# A minibinder at the tryptophan site of DNA polymerase III subunit chi

A tryptophan marks this site on DNA polymerase III subunit chi, here from an unclassified member of the Comamonadaceae. It sits on an arginine-rich helix, with strands and loops alongside, and the binder is a 63-residue helical miniprotein. Every structure and outcome below is computed rather than measured, so any of them may be mistaken.

Target sequence: MSTVAFHFNVSDRFDYVGRLARKAQATGTRAVLVADADVLERIDRDLWCASSTDFLPHCWATAATGMQVRSPLVLTSRLEPTLQGIVLVNLSATVPEGYERFDRVIEVVGLEEQERSAARQRWRHYAAAGLPLTRFDAQNRGVSK

Starting binder: MKMTKEERRREVRRLLREFKRLLREGADREELADVLFDASQLVANDEEIERIVDRMFELFGEQ

Folding the sequences together gives this model.
């Protein structure tokens, strides 16, 4: 059974994903990121442009299986049937088909009304499915609490 | 404009009252979830609000 955590009040979702991915790397956890293609291209560029001391290895879901297993972050626009694992990060507006194959789903919610409206529909889906739901206020990240 | 700390605390207390009312009336999970969604966005690093929202989640999990 997947658990779902909503990360609310994210002011910069591109920066936030980078921080989530680095946390996954530090804990030895692999993450899959699902998003629209244009969002993925931006994230791919941002991760490659990080300083050498902050570089995060990643690959696309089209990469060879061996590379995917060794990468702390796998980027994809859809969850192909072979994609499964511990952590799924969702940046798309809809519930990604195949999320059930992941132990934890992280839903990222920005500040814009359109993002919140779409997130409410995803929240309703998970609640109706009876999945464990939790919340996290992203304003707490990096703050002394 | 952004809500003040006091405005957020007042709103989350209102949402808790609404949540408890919906529970008593036998509202479905989707109606309860909408209230939780609204409350979750108000926490903003406030311990009082966090305790209230945590209680709402505990009640939701008992359904």
């Amino acid at each position: 059974m997947s658990t779902v955590a909503f990360h609310f009040n994210v002011s910069d979702r591109f920066d936030y994903v980078g921080r989530l991915a680095r946390k996954a790397q530090a804990t030895g956890t692999r993450a899959v990121l699902v998003a629209d293609a244009d969002v993925l291209e931006r994230i791919d560029r941002d991760l490659w442009c990080a300083s050498s001391t902050d570089f995060l290895p990643h690959c696309w879901a089209t990469a060879a299986t061996g590379m995917q297993v060794r990468s702390p972050l796998v980027l994809t626009s859809r969850l192909e049937p072979t994609l499964q694992g511990i952590v799924l990060v969702n940046l798309s507006a809809t519930v990604p088909e195949g999320y059930e194959r992941f132990d934890r789903v992280i839903e990222v919610v920005g500040l814009e009304e359109q993002e919140r409206s779409a997130a409410r529909q995803r929240w309703r889906h998970y609640a109706a499915a009876g999945l464990p739901l939790t919340r996290f206020d992203a304003q707490n990240r990096g703050v002394s609490k | 404009m952004k809500m003040t700390k006091e405005e957020r605390r007042r709103e989350v207390r209102r949402l808790l009252r609404e949540f408890k009312r919906l529970l008593r009336e036998g509202a479905d999970r989707e109606e309860l979830a909408d209230v939780l969604f609204d409350a979750s966005q108000l926490v903003a690093n406030d311990e009082e609000i966090e305790r209230i929202v945590d209680r709402m989640f505990e009640l939701f999990g008992e359904q």

The tryptophan is the target's W123. Binder helix 2 lies against it, with F37 reaching the target's F8, A119 and R120 as well, while D34 and D38 pair with arginines on the target helix. Binder helix 3 covers a target strand, chiefly at R135. The binder residues discussed run from 29 to 60; F6, F8, N9 and everything above 100 belong to the target. Each step mutates the running best and is judged against it.

## The end of helix 2 and the aromatic contacts

The first step, V43→Y at the end of helix 2, gives higher predicted affinity. Valine only grazes the target's R135 and D137, whereas tyrosine reaches Q139 in a target loop. The binder's E50 also gains a hydrogen bond to N140, but other contacts go, including the D54 salt bridge to R135. The extra reach may help, though the gain is hard to assign. This becomes the running best.

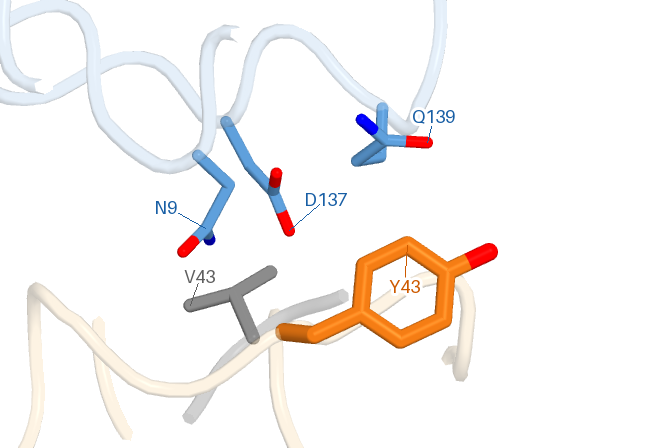
V43→Y near target N9, D137 and Q139, with the old binder laid onto the new pose; the old side chain is gray, the new one orange and the target's residues blue. Dashes in these pictures mark polar contacts in a single prediction; only those that persist from model to model count as bonds in the text.

With F37→M, in the middle of helix 2, predicted affinity is much lower. Methionine touches the same target residues, F8, A119, R120 and W123, and the binder's Q41 loses a backbone hydrogen bond to N9. The contacts explain little of so large a drop; presumably a flexible chain fills this aromatic niche less well than a flat ring. F37 stays.

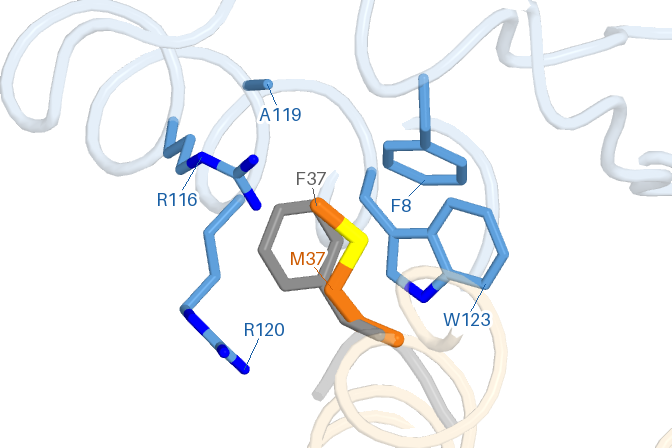
F37→M among target F8, R116, A119, R120 and W123.

On helix 3, F57→Y leaves predicted affinity about the same. Either ring rests against the target's W123, L133, T134 and R135, and the added hydroxyl finds no partner. The binder's D54 regains its salt bridge without evident benefit, and the mutation is not kept.

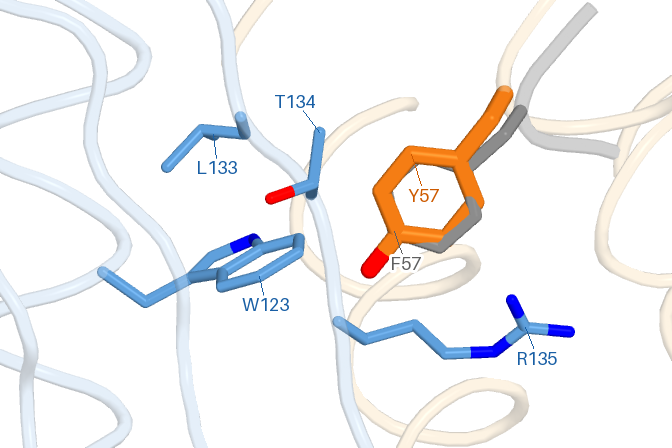
F57→Y beside target W123, L133, T134 and R135.

## The target helix's tip and the strand arginine

Predicted affinity is higher with E30→V, near the start of helix 2. Glutamate barely reaches the target's R124, while valine nestles against R124 and A128. Next door, the binder's R29 gains contact with A127 and G130 and a hydrogen bond to the L131 backbone. A compact nonpolar group seems to seat this end better, even as binder residues 41, 43 and 44 lose contacts. V30 joins Y43 in the running best.

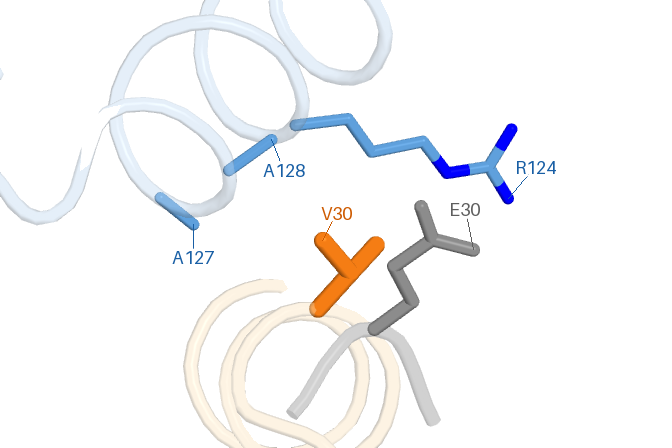
E30→V against target R124, A127 and A128.

E50→I, on helix 3, makes no real difference to predicted affinity. The glutamate only brushes the target's R135 in this design, and isoleucine finds no lasting partner. The binder's V53 also loses touch with R135. Position 50 appears to contribute little here, and E50 remains.

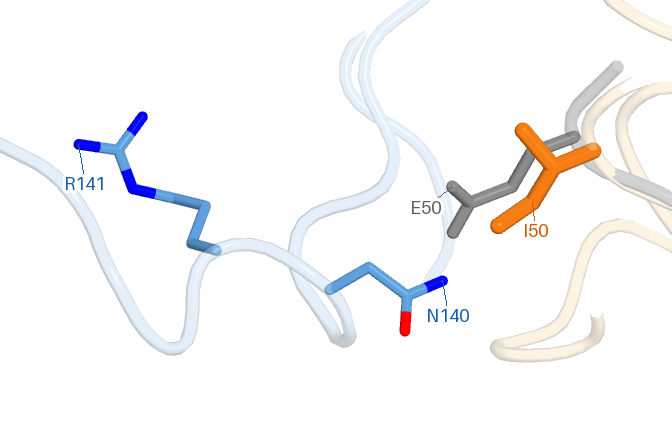
E50→I near target N140 and R141.

A turn along helix 3, V53→E gives lower predicted affinity and is dropped. Glutamate keeps valine's contact with the target's R135 and adds a salt bridge, but the binder settles differently: its D54 loses its own bridge to R135, and its F57 leaves W123. The new acid probably competes for an arginine that already has a partner.

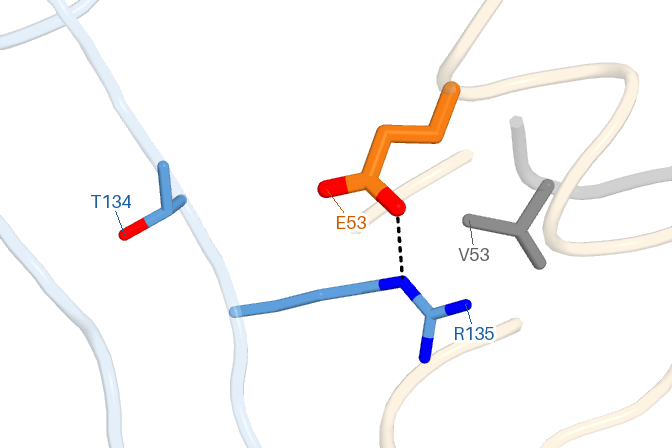
V53→E beside target T134 and R135, with the old binder laid onto the new pose.

## Along helix 2 and into its loop

For S40→K on helix 2, predicted affinity is far lower. Serine fits between the target's F8 and R135; with lysine, the binder cannot be placed reliably, so its new contacts are unknown. A long, positive side chain plausibly lacks room and is repelled by the arginine. S40 stays.

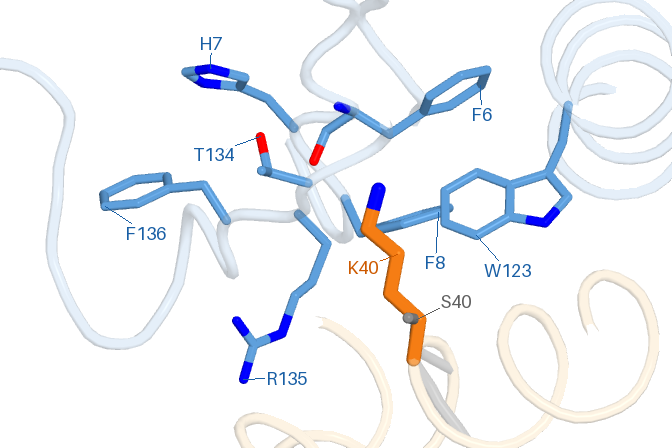
S40→K, with the variant laid onto the earlier design's pose, near target F6, F8, W123 and R135.

In the loop after helix 2, N45→F leaves predicted affinity essentially unchanged. Asparagine touches the target's N140, and phenylalanine extends to Q139 too. These polar loop residues apparently offer a ring little reward, so the running best keeps N45.

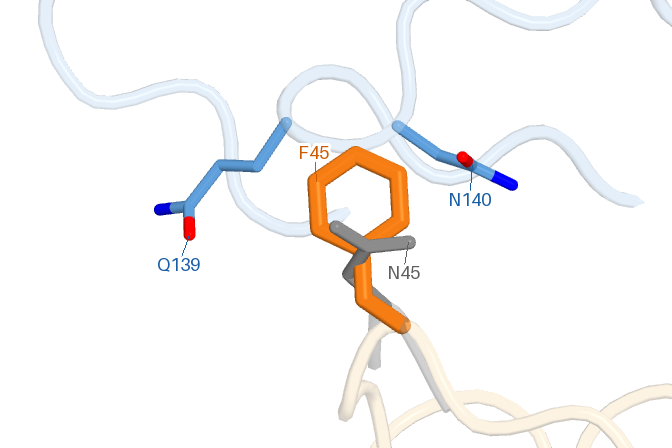
N45→F next to target Q139 and N140.

Back in the middle of helix 2, F37→S yields much lower predicted affinity and is rejected. Phenylalanine spans the target's F8, A119, R120 and W123, whereas the serine variant has no dependable modelled placement. A small polar group would leave that niche largely empty, which fits the methionine result in suggesting that the ring matters.

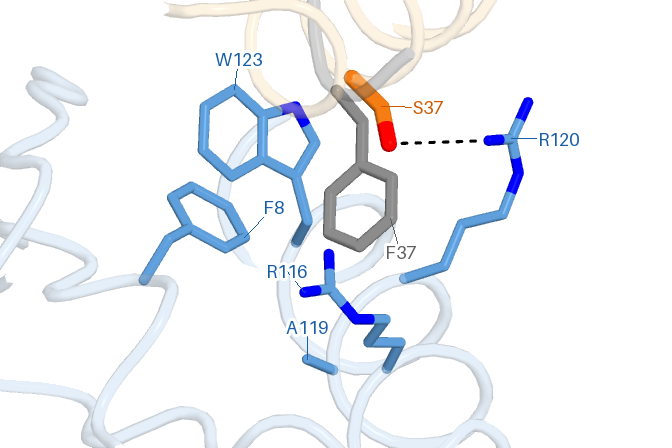
F37→S with target F8, R116, A119, R120 and W123.

Predicted affinity holds about level with A33→G, a turn earlier on helix 2. The hydrogen bond to the target's W123 involves the backbone, so glycine preserves it, although the binder's R29 loses its packing against A127. The methyl group seems dispensable, but removing it gains nothing and A33 remains.

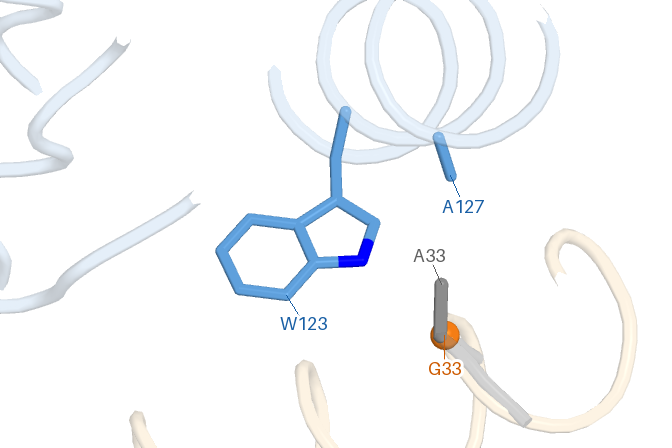
A33→G beside target W123 and A127.

L36→R, also on helix 2, brings lower predicted affinity. Leucine just skims the target's W123, and arginine does little more with W123 and L133. The losses lie elsewhere: binder R29 gives up its hydrogen bond to L131, D34 its packing against R124, and F57 its contact with L133. Despite new contacts from R29 and Q41, a long cation likely unsettles this nonpolar spot. L36 stays.

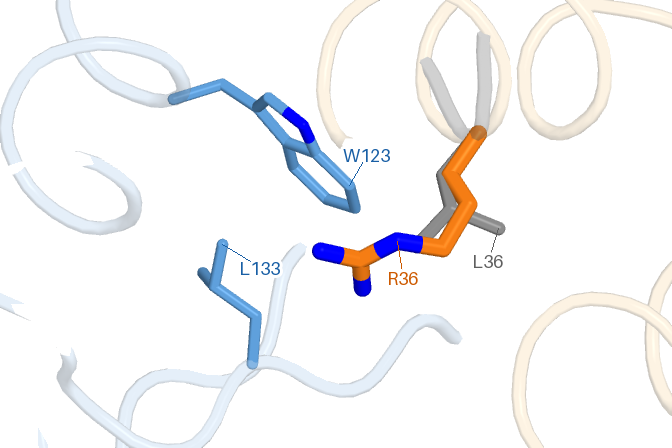
L36→R near target W123 and L133.

With A44→M, in the loop after helix 2, predicted affinity is higher. Alanine hardly meets the target's D137; methionine lies against D137 and N140 and has backbone hydrogen bonds to both. The binder's Y43 meanwhile trades R135 for N9 and Q139. The longer side chain probably helps this loop settle onto the target. The running best now carries V30, Y43 and M44.

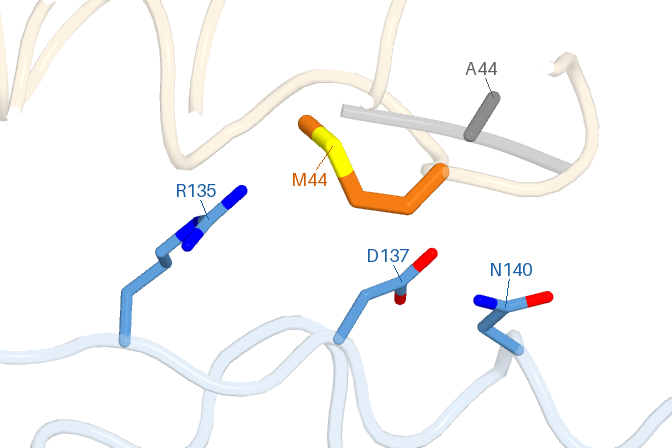
A44→M near target R135, D137 and N140.

Y43→V restores the original residue at the end of helix 2, and predicted affinity is higher. Tyrosine touches the target's N9 and Q139, while valine rests against D137. The binder's M44 moves to N9, giving up N140 and its packing against D137; V30 adds A127, and Q41 adds R116. Since the opposite mutation helped earlier, the preference seems to depend on context, perhaps because Y43 and M44 compete for space. V43 is carried forward with V30 and M44.

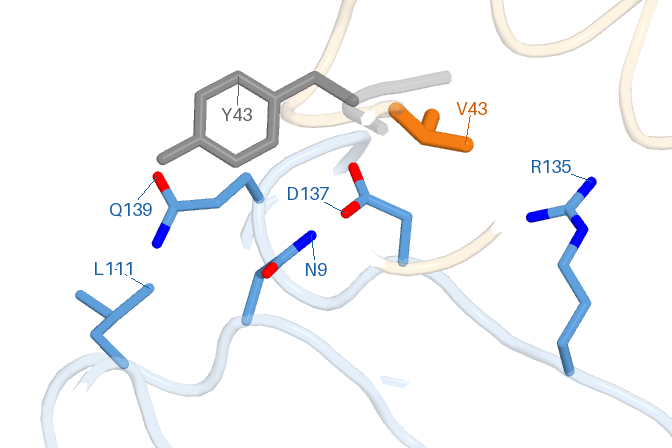
Y43→V among target N9, L111, R135, D137 and Q139.

## Around R135 and W123

V53→D on helix 3 leads to far lower predicted affinity. Aspartate exchanges valine's packing against the target's R135 for a salt bridge, and the binder is displaced. Its S40 and M56 find new contacts, but R29 loses its hydrogen bond to L131, Q41 its bond to N9, and V30 its contact with A127. Both acids tried here move the binder, suggesting that this position suits a nonpolar neighbor for the arginine. V53 stays.

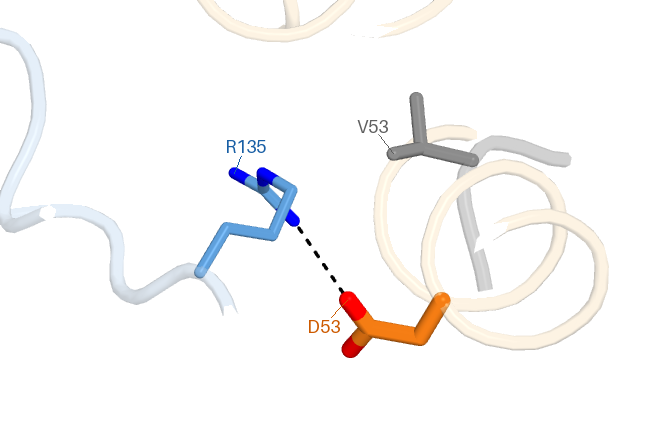
V53→D beside target R135, with the old binder laid onto the new pose.

Further along helix 3, F57→E has no appreciable effect on predicted affinity. Glutamate gives up the target's W123 but keeps T134 and R135, adding a salt bridge to R135 and a hydrogen bond to its backbone. The binder's L36 now meets W123, and its F60 meets L133. These gains may offset the lost ring, but with no net benefit F57 is retained.

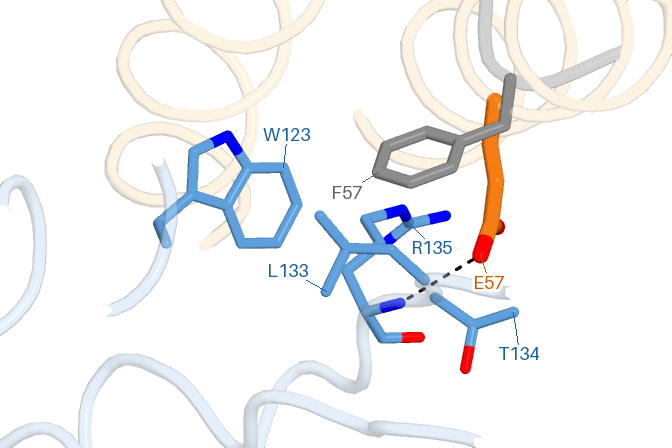
F57→E with target W123, L133, T134 and R135.

Predicted affinity is much lower for A33→E on helix 2, and it is discarded. Alanine sits against the target's W123 and holds the backbone hydrogen bond; glutamate loses both and touches A127 instead. The binder's R29 also loses packing against A127 and G130 and its bond to L131, while S40 and V43 pick up contacts. Since glycine is tolerated, the likely problem is size or charge where the two helices come close.

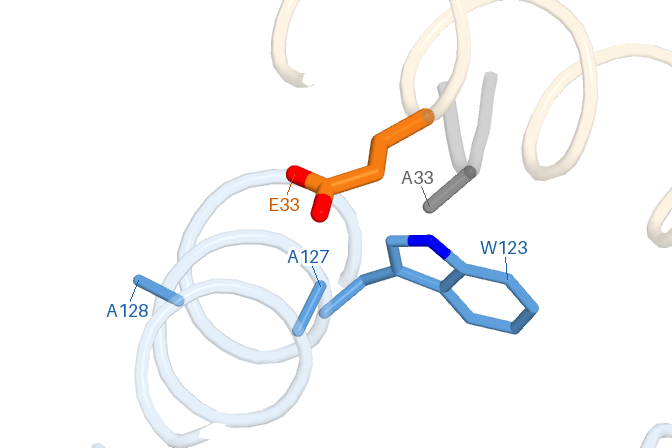
A33→E near target W123, A127 and A128.

F37→Y, in the middle of helix 2, keeps predicted affinity roughly where it is. Tyrosine retains phenylalanine's target partners, reaches F6 and hydrogen-bonds to the backbone of R116 and R120, while the binder's Q41 loses its hydrogen bond to R116. Set beside methionine and serine, this points to the aromatic ring as the feature that counts. The running best keeps F37.

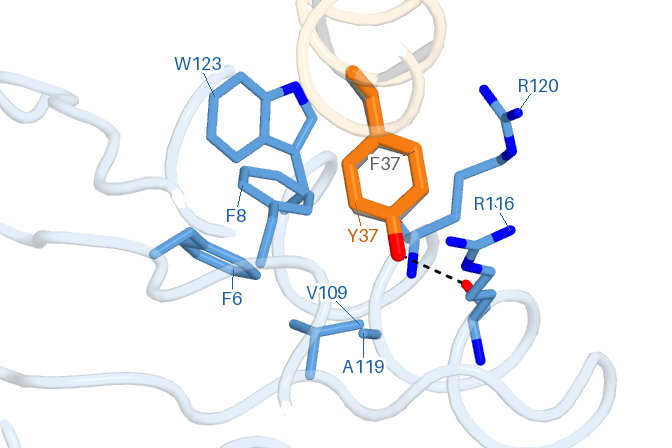
F37→Y among target F6, F8, R116, A119, R120 and W123.

At the start of helix 2, R29→F gives far lower predicted affinity. Arginine lies against the target's A127 and G130 and hydrogen-bonds to the backbone of A127 and L131. Phenylalanine touches A127 and A128 but cannot replace those bonds, and the binder's V30, A33 and N45 lose contacts too. The arginine probably anchors the binder to exposed carbonyls where the target helix ends, and it stays.

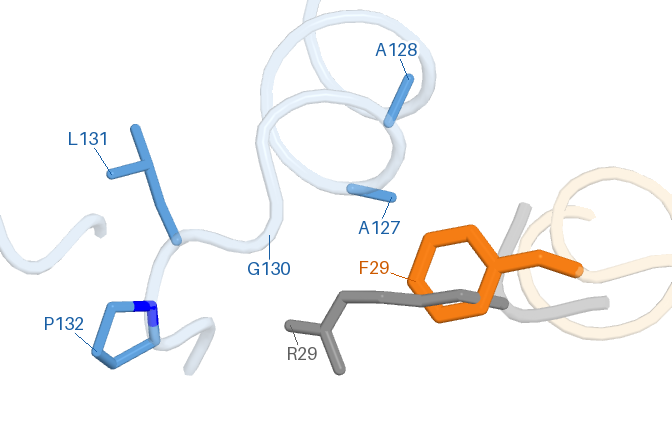
R29→F beside target A127, A128, G130, L131 and P132.

## What the target wants

The overall best design differs from the start by E30→V/A44→M, with position 43 back at valine. Its predicted affinity is much higher than the starting binder's, and its interface is modelled with confidence.

Final binder: MKMTKEERRREVRRLLREFKRLLREGADRVELADVLFDASQLVMNDEEIERIVDRMFELFGEQ

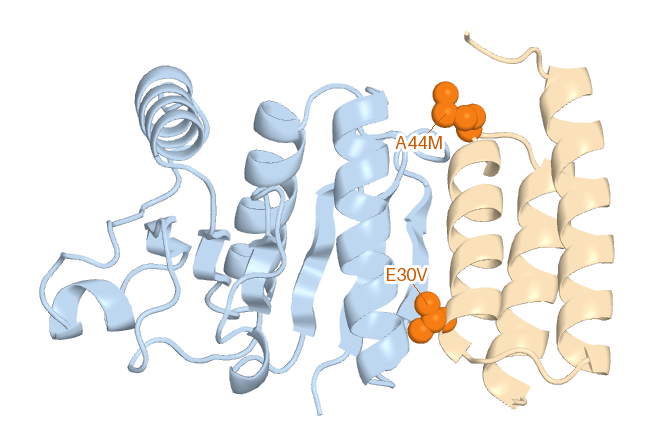
The whole final complex, with the target pale blue, the binder pale orange and the side chains that differ from the start as orange spheres.

The predictions favor an aromatic ring at binder position 37, phenylalanine or tyrosine, filling the niche between the target's F8, A119, R120 and W123. They favor small residues on either side: alanine or glycine at 33 and serine at 40. At the tip of the target helix, binder R29 supplies hydrogen bonds to the backbone and V30 adds compact nonpolar contact. At the other end, methionine at 44 reaches the target's N9, L111 and Q139, and does better with valine than with tyrosine at 43.

Binder D34, D38 and D54 pair with the target's arginines in the final model, though none was mutated to test its worth. Binder positions 45, 50 and 57 tolerate the substitutions tried, without gain. The predictions argue against an acid at 33 or in place of V53, a long cation at 36 or 40, a ring in place of R29, and loss of the ring at 37. Even on this arginine-rich surface, they favor a close fit over an extra salt bridge.